Client: The target is the leucine-responsive regulatory protein from Actinomycetes: MELDELDRAILRELQKDARRTNRDLAAAVGVAPSTSLERVRSLRERGVLRGYRAEVDLEAIGRGIQAMISVRIRPPSRRNIEAFREWAARLPDTVGVFVTSGNKDFLLHVAVPDTDGLYAFVIDRLTERPEVADVETSVVYEHVRAPAIEPVRPPRPHTGDRGRGSRPG

The starting binder is: SEEIRRVIKAMEELLKENPNMPKKLREMAEELLKVLKKLDKDGTPRQKKMALSIFKDFLRTFRAYAKRNQ

The two are predicted to dock like this:
């Protein structure tokens, strides 16, 4: 699906502040309110805009330790991979689950209250799964997020040396 | 079994040899030591393997922090 410059501007503004009114959004991107409303609806219908979420300070809600946990599954059958993914995603401490290629099969982002909580997650929760073979744990000291992710720009239209059309005007 | 006891001794020595260890790292080391001692008594082989992995990850963290604070 191609995104035009208006789509890009709308996506940029919504990533910065999704709670602004449609009127404020329209003003920020330089269109009539009906135009921005229609474009937001279109972006949602196309699945480009997948939803809205509050960002929460994990430390402020009592989860002062974050970690990335790499997990290797053995045997790496589809059944084991799917079962582990579903199980891990439901755990209260799991912030996110990445299914990865390479030496490990998963990368878990977890947020726990303290070091005891981290060790209990790795030692007790993960060992409940017989398919878990190997684990590596890295404590997250800092997480920097981009304020907005820009869509890639389409390749500049080539014009072919002789095929650049003469345009009236 | 014998590995976990060697690690317990190594952790005890690390805590003794680093009296100026930053508070956060000391708390992590002390908690890991407590966990290792519990697993030495009642841990499954898989739990012990996970604890040894955590020890390796802790050493990596400790070395990186020490370099930053010299």
């Amino acid at each position: 699906m191609e995104l035009d410059e208006l789509d890009r501007a709308i996506l940029r503004e919504l990533q910065k502040d999704a709670r602004r009114t449609n009127r404020d959004l329209a003003a920020a991107v330089g269109v009539a309110p009906s135009t921005s409303l229609e474009r937001v609806r279109s972006l949602r219908e196309r699945g480009v805009l997948r939803g809205y979420r509050a960002e929460v300070d994990l430390e402020a809600i009592g989860r002062g330790i974050q970690a990335m946990i790499s997990v290797r599954i053995r045997p790496p059958s589809r059944r084991n991979i799917e079962a582990f993914r579903e199980w891990a995603a439901r755990l209260p401490d799991t912030v996110g689950v990445f299914v990865t290629s390479g030496n490990k099969d998963f990368l878990l982002h977890v947020a726990v209250p303290d070091t005891d909580g981290l060790y209990a997650f790795v030692i007790d929760r993960l060992t409940e799964r017989p398919e878990v073979a190997d684990v590596e744990t890295s404590v997250v000291y800092e997480h920097v997020r981009a304020p907005a992710i820009e869509p890639v720009r389409p390749p500049r239209p080539h014009t072919g040396d002789r095929g650049r059309g003469s345009r009236p005007g | 079994s014998e590995e976990i006891r060697r690690v317990i001794k190594a952790m005890e020595e690390l805590l003794k040899e680093n009296p100026n260890m930053p508070k956060k790292l000391r708390e992590m080391a002390e908690e890991l030591l407590k966990v290792l001692k519990k697993l030495d008594k009642d841990g499954t082989p898989r739990q012990k393997k996970m604890a040894l992995s955590i020890f390796k990850d802790f050493l990596r963290t400790f070395r990186a922090y020490a370099k930053r604070n010299q």

Consultant: Every structure and outcome here is a computed prediction, and none comes from an assay.

Client: What happens when the binder's leucine 32 changes to phenylalanine and aspartate 57 to asparagine?

Consultant: Predicted binding is greatly reduced. In the starting design, our template, Leu32 rests against the target's Tyr119, and Asp57 hydrogen-bonds to the backbone of the target's Thr137. The mutant has no reliable placement on the target, and either change could be responsible.

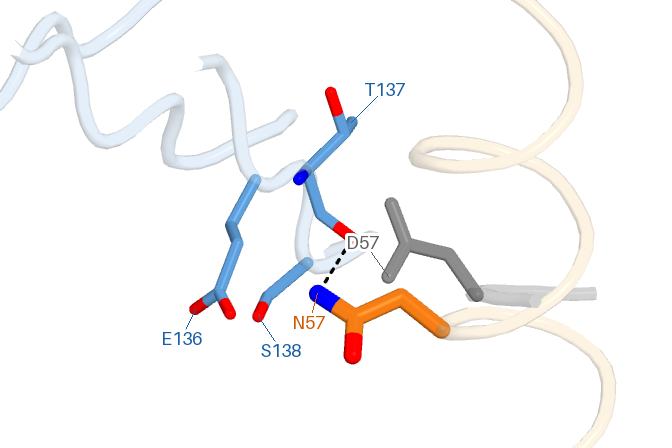
Aspartate 57 to asparagine near the target's Glu136, Thr137 and Ser138, with the old side chain gray, the new one orange and target residues blue. Each close-up shows one of several predicted models, with close polar atoms joined by dashes; some don't hold up in repeat predictions, and the text doesn't count them.

Client: What about valine 35 to lysine, arginine 46 to methionine and serine 53 to isoleucine?

Consultant: Together they are predicted to be very harmful. Val35 touches the target's Tyr119, while Arg46 and Ser53 hydrogen-bond to the target's backbone, the former at Thr127, Arg129 and Val132, the latter at Val135. Methionine and isoleucine side chains cannot supply those bonds, which may be why no convincing complex emerges.

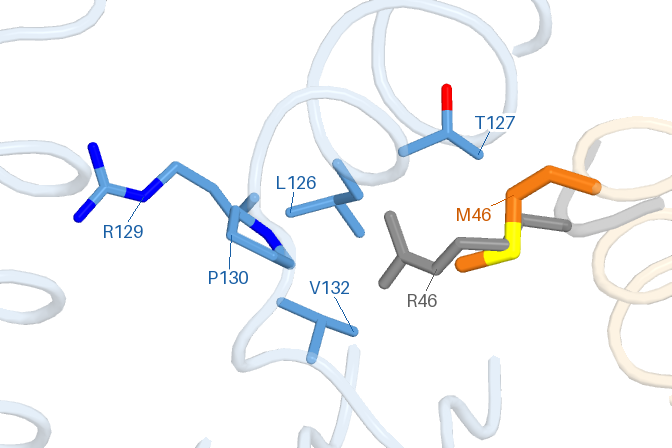
Arginine 46 to methionine near the target's Thr127, Arg129 and Val132.

Client: And glutamate 31 to threonine?

Consultant: Predicted binding is greatly improved, and this mutant becomes the template. Glu31, in the binder's second helix, lies against the target's Thr115, Asp116 and Tyr119, bringing its negative charge close to that of Asp116. Small, neutral threonine keeps the same neighbors, so the gain probably comes from relieving repulsion.

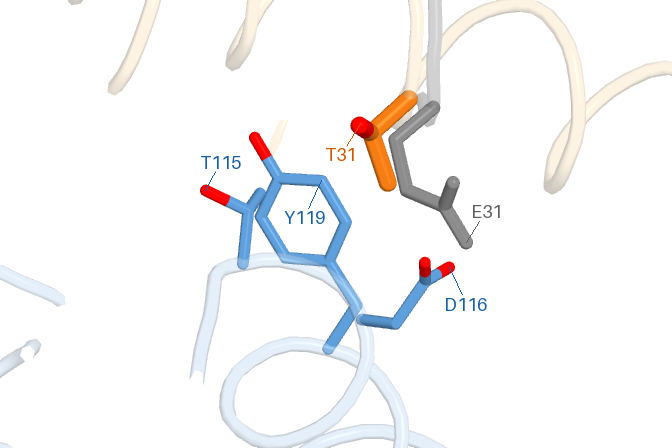
Glutamate 31 to threonine beside the target's Thr115, Asp116 and Tyr119.

Client: How does leucine 39 to glycine fare alongside arginine 46 to methionine?

Consultant: The pair is predicted to be very harmful. Glycine removes the side chain that covers the target's Ile123 and tends to loosen helices, while methionine gives up Arg46's bonds to the target loop at Arg129 and Val132. The mutant's position is uncertain, and the two effects cannot be separated.

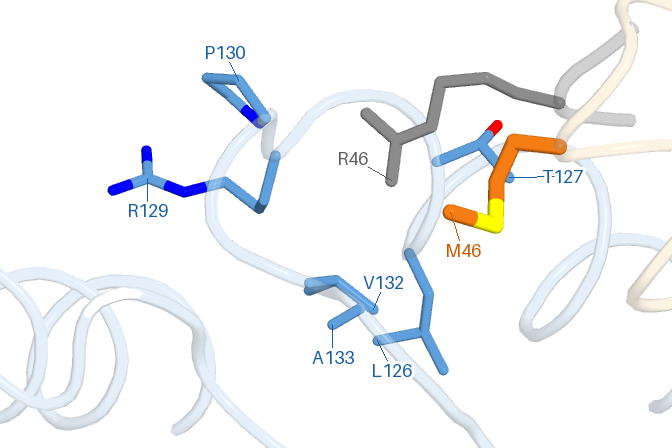
Arginine 46 to methionine beside the target's Thr127, Arg129, Pro130 and Val132.

Client: Suppose arginine 46 goes to lysine and glutamine 47 to tyrosine.

Consultant: Predicted binding is sharply reduced, with no dependable complex to inspect. Lysine retains Arg46's positive charge. Gln47 touches the target's Ile123 and hydrogen-bonds to its Asp124, and a rigid aromatic ring may fit poorly there, though this mutant does not isolate that change.

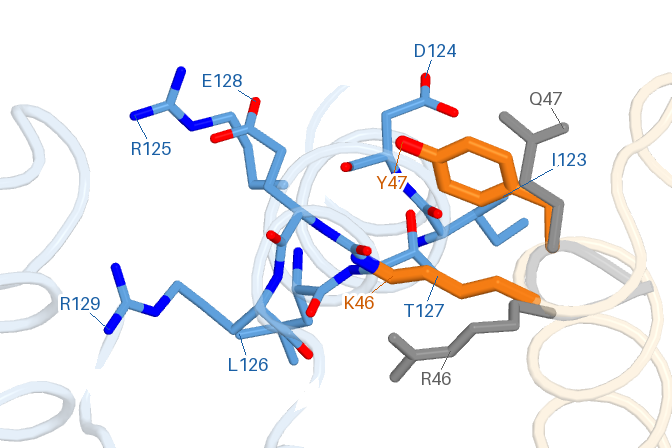
Arginine 46 to lysine and glutamine 47 to tyrosine, overlaid on the template's pose near the target's Ile123, Asp124, Thr127 and Arg129.

Client: What of threonine 31 to aspartate, lysine 49 to isoleucine and isoleucine 54 to phenylalanine?

Consultant: This set is predicted to be very harmful and leaves the binding arrangement unresolved. Aspartate returns a negative charge to the neighborhood of the target's Asp116. Isoleucine cannot form Lys49's salt bridge to the target's Asp134, and phenylalanine may crowd the target's Tyr119, Val122 and Ile123, where Ile54 sits. Any of these could contribute.

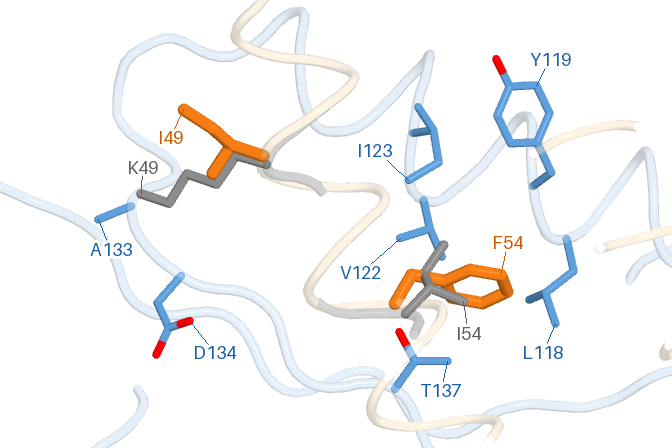
Isoleucine 54 to phenylalanine and lysine 49 to isoleucine near the target's Tyr119, Val122, Ile123 and Asp134.

Client: And methionine 28 to tyrosine, glutamine 47 to leucine and threonine 61 to histidine?

Consultant: There is a large reduction in predicted binding. Met28 sits by the target's Tyr119, Gln47 bonds to its Asp124, and Thr61 lies near its Tyr141. The mutant adds rings and removes a polar side chain, but without a trustworthy structure the cause stays open.

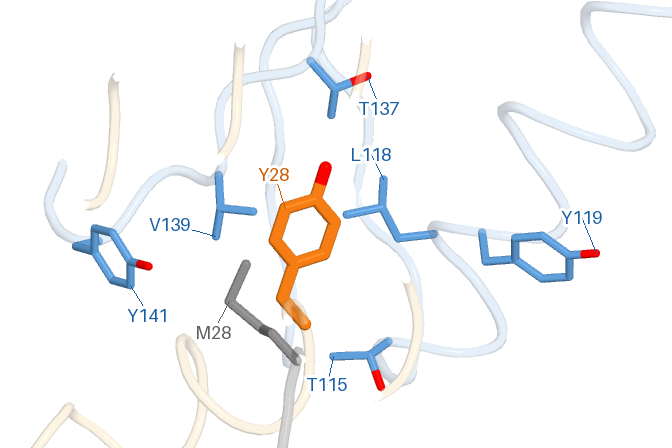
Methionine 28 to tyrosine near the target's Thr115, Tyr119, Val139 and Tyr141.

Client: What does alanine 51 to leucine do alone?

Consultant: It is predicted to be harmful. Ala51, in the binder's third helix, fits against the target's Ile123, whereas the larger leucine only grazes it. I infer that this spot has little room for a bigger side chain.

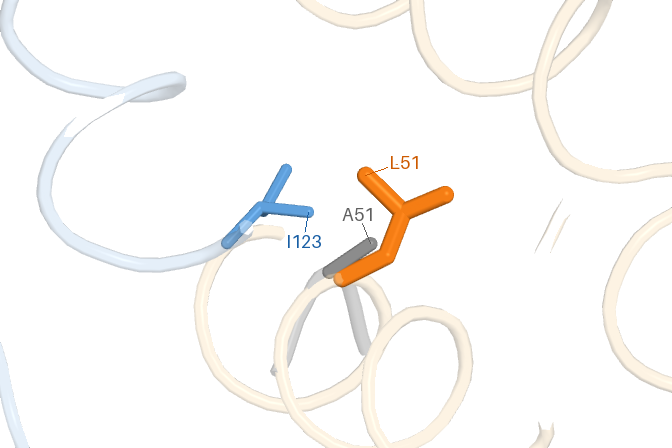
Alanine 51 to leucine beside the target's Ile123.

Client: How about isoleucine 54 to leucine with lysine 56 to arginine?

Consultant: These changes are predicted to be helpful, and both enter the template. Leu54 keeps the hydrophobic contacts with the target's Tyr119, Val122 and Ile123 and also reaches its Thr137. Neither residue at 56 engages the target steadily, and Ser53 loses its bond to the target's Val135. Leucine's different branching may suit the patch better, but the credit belongs to the pair.

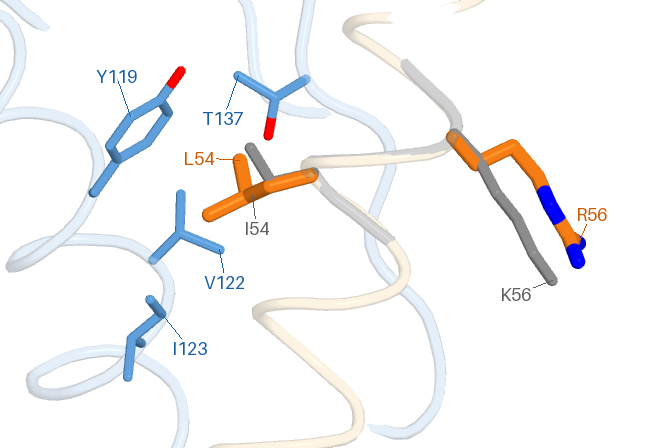
Isoleucine 54 to leucine and lysine 56 to arginine, with the target's Tyr119, Val122, Ile123 and Thr137.

Client: What follows from methionine 28 to phenylalanine and leucine 32 to valine?

Consultant: Predicted binding is much reduced. Both new residues touch the target's Tyr119, but position 28 loses its backbone hydrogen bond to that residue and its contact with the target's Val139. Farther off, Met50 and Ala51 leave the target's Ile123, and Gln47 loses its bond to Asp124. Despite some new contacts, the binder seems to settle into a poorer fit.

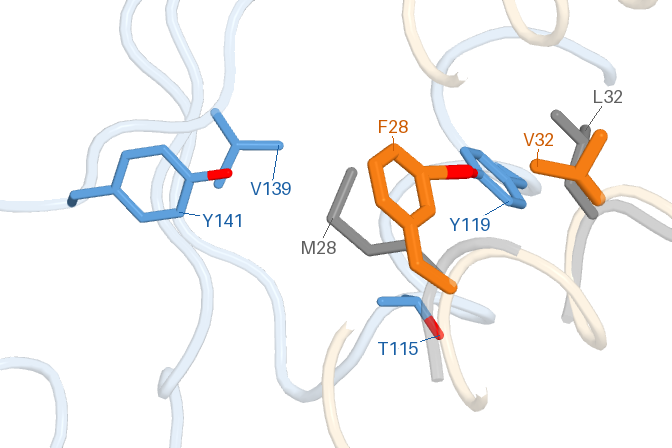
Methionine 28 to phenylalanine and leucine 32 to valine near the target's Thr115, Tyr119 and Val139.

Client: And lysine 24 to serine with leucine 39 to methionine?

Consultant: They are predicted to be harmless but bring no clear gain, so the template stays. Position 24 has no lasting target contact either way. Methionine, similarly hydrophobic, takes over Leu39's contact with the target's Ile123, although Ala51 slips away from it.

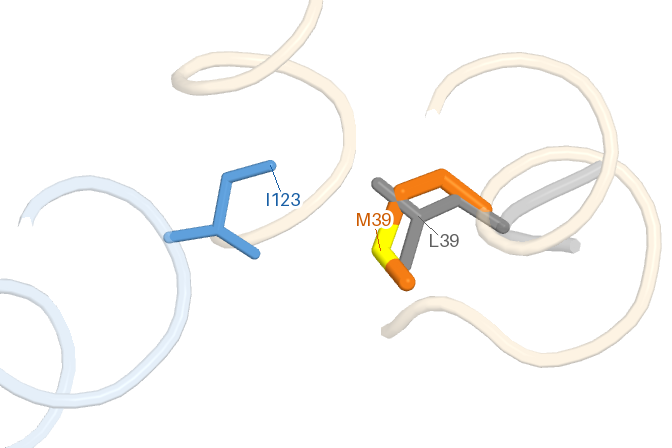
Leucine 39 to methionine beside the target's Ile123.

Client: What if methionine 28 becomes leucine?

Consultant: Predicted binding is essentially unchanged. Leu28 preserves the backbone bond to the target's Tyr119 and the contact with its Val139, and also touches its Thr115. Other shifts, including a salt bridge from the binder's Lys34 to the target's Asp116, yield no net advantage, so the template keeps methionine.

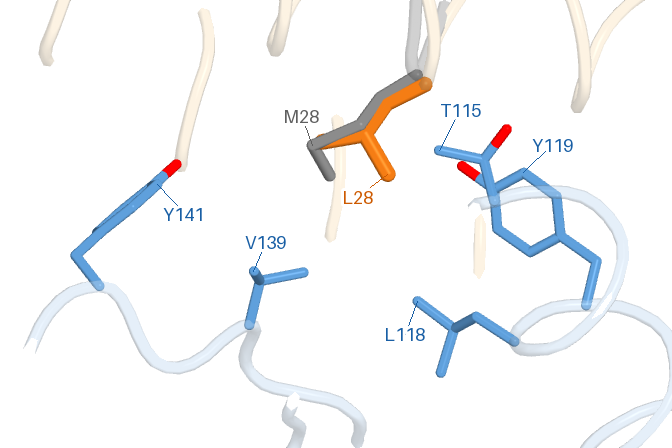
Methionine 28 to leucine among the target's Thr115, Tyr119 and Val139.

Client: And threonine 31 to histidine?

Consultant: That change is predicted to be harmful. Histidine keeps threonine's contacts with the target's Thr115, Asp116 and Tyr119 and even adds a hydrogen bond to Asp116. The contacts do not explain the loss, though the ring's bulk may play a part.

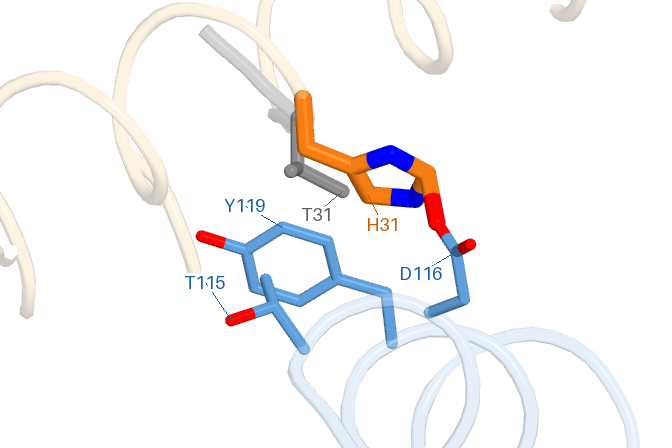
Threonine 31 to histidine beside the target's Thr115, Asp116 and Tyr119.

Client: How does leucine 32 to tyrosine compare with the template?

Consultant: Predicted binding is reduced. Tyrosine still lies against the target's Tyr119, and the binder's Lys34 gains a salt bridge to the target's Asp116, so the contacts offer no clear reason. Leucine's shape may simply fit better.

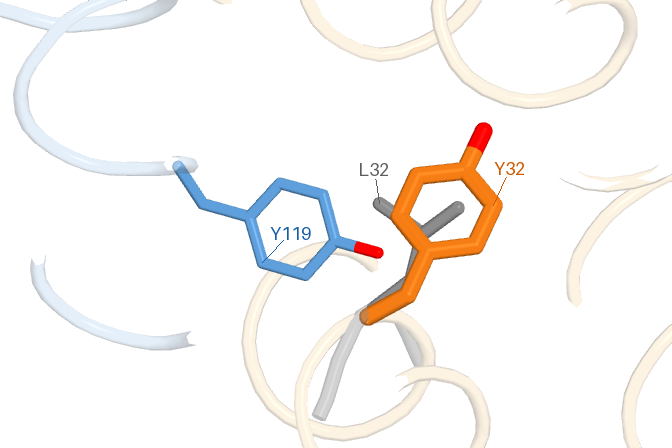
Leucine 32 to tyrosine beside the target's Tyr119.

Client: What about lysine 24 to glutamate and lysine 49 to arginine?

Consultant: The pair leaves predicted binding about unchanged and is not carried forward. Position 24 again has no stable partner on the target. Arg49 loses Lys49's hydrogen bond to the backbone of the target's Ala133, suggesting that this bond is dispensable.

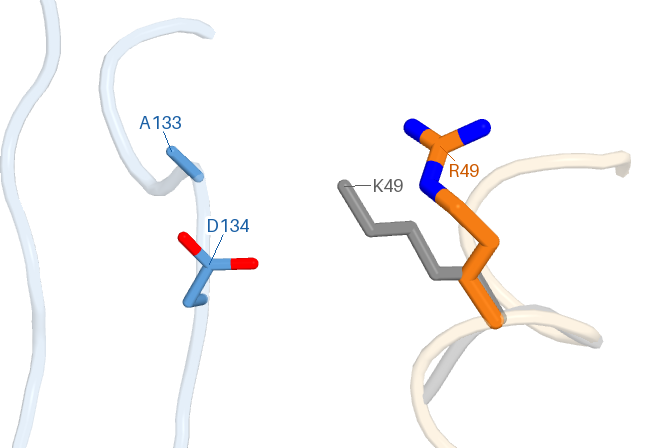
Lysine 49 to arginine near the target's Ala133 and Asp134.

Client: And arginine 46 to lysine, methionine 50 to phenylalanine and threonine 61 to aspartate?

Consultant: Predicted binding is improved, and all three join the template. Lys46 keeps the backbone bonds to the target's Arg129 and Val132 and adds Pro130, so lysine can serve here. Phe50 leaves the target's Ile123 but gains Leu126, Val132 and Ala133 while holding Val122, Thr127 and Val135. Position 61 only brushes the target's Tyr141, before and after. Elsewhere, Arg60 gains a bond to the backbone of the target's Thr137, and Gln47 loses its bond to Asp124. Fuller hydrophobic packing is a plausible explanation, but no change is isolated.

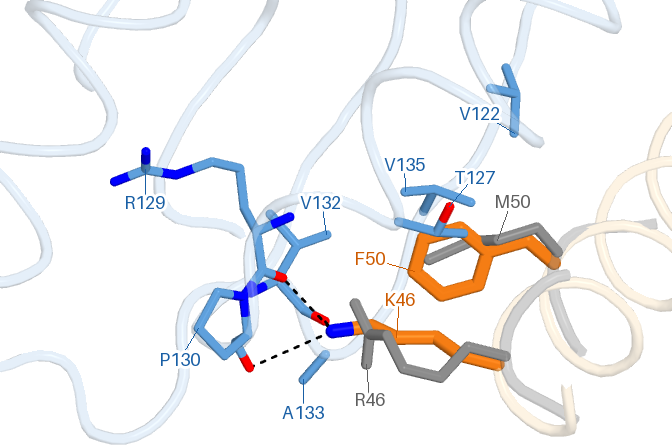
Methionine 50 to phenylalanine and arginine 46 to lysine, with the target's Val122, Thr127, Arg129, Pro130, Val132 and Val135.

Client: What happens with threonine 31 to leucine, phenylalanine 50 to isoleucine and leucine 54 to valine?

Consultant: The combination is predicted to be very harmful. Leu31 keeps the same neighbors, but Ile50 loses the target's Leu126, Val132 and Ala133 while regaining Ile123, and Val54 reaches only its Tyr119. Lys49's salt bridge to the target's Asp134 also disappears. The smaller side chains probably underfill the hydrophobic patch, though the change at 31 may contribute too.

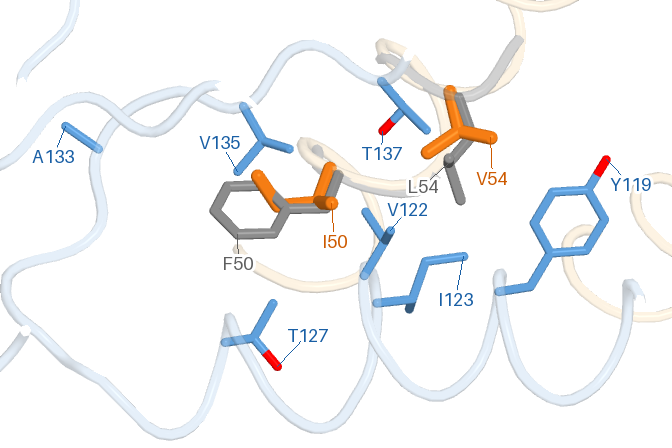
Phenylalanine 50 to isoleucine and leucine 54 to valine near the target's Tyr119, Val122, Ile123 and Val135.

Client: Which design is best overall?

Consultant: It is the template carrying Thr31, Lys46, Phe50, Leu54, Arg56 and Asp61, whose predicted binding is greatly improved over the start, with a confidently modelled interface: SEEIRRVIKAMEELLKENPNMPKKLREMAETLLKVLKKLDKDGTPKQKKFALSLFRDFLRDFRAYAKRNQ

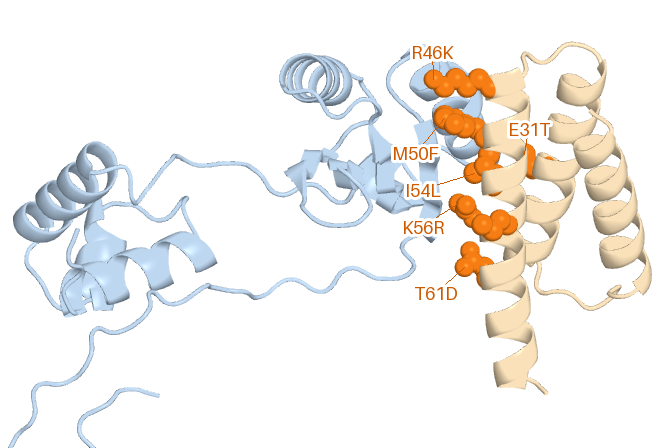
The whole final complex, with the target pale blue, the binder pale orange and side chains that differ from the start as orange spheres.

Client: So what does this target want from a binder?

Consultant: The predictions favor hydrophobic cover for the target's helix around Tyr119, Val122 and Ile123. On the binder, that means methionine or leucine at 28, leucine at 32, valine at 35, leucine or methionine at 39 and alanine at 51. Phe50 and Leu54 fill the space between that helix and the neighboring strand, although each arrives with other changes. Position 31 favors small, neutral threonine beside the target's Asp116.

Polar groups line this patch. The binder's Lys46 donates hydrogen bonds to the backbone of the target's loop, and Lys49, Arg56, Asp57 and Arg60 bond to the backbone of its strand. Lys49 and Arg60 also pair with the target's Asp134 and Glu136.

The predictions argue against a negative charge or histidine at 31, tyrosine at 32 and leucine at 51. Less certainly, since they appear only in combinations, they disfavor aromatic rings at 28, methionine at 46 and smaller side chains at 50 and 54.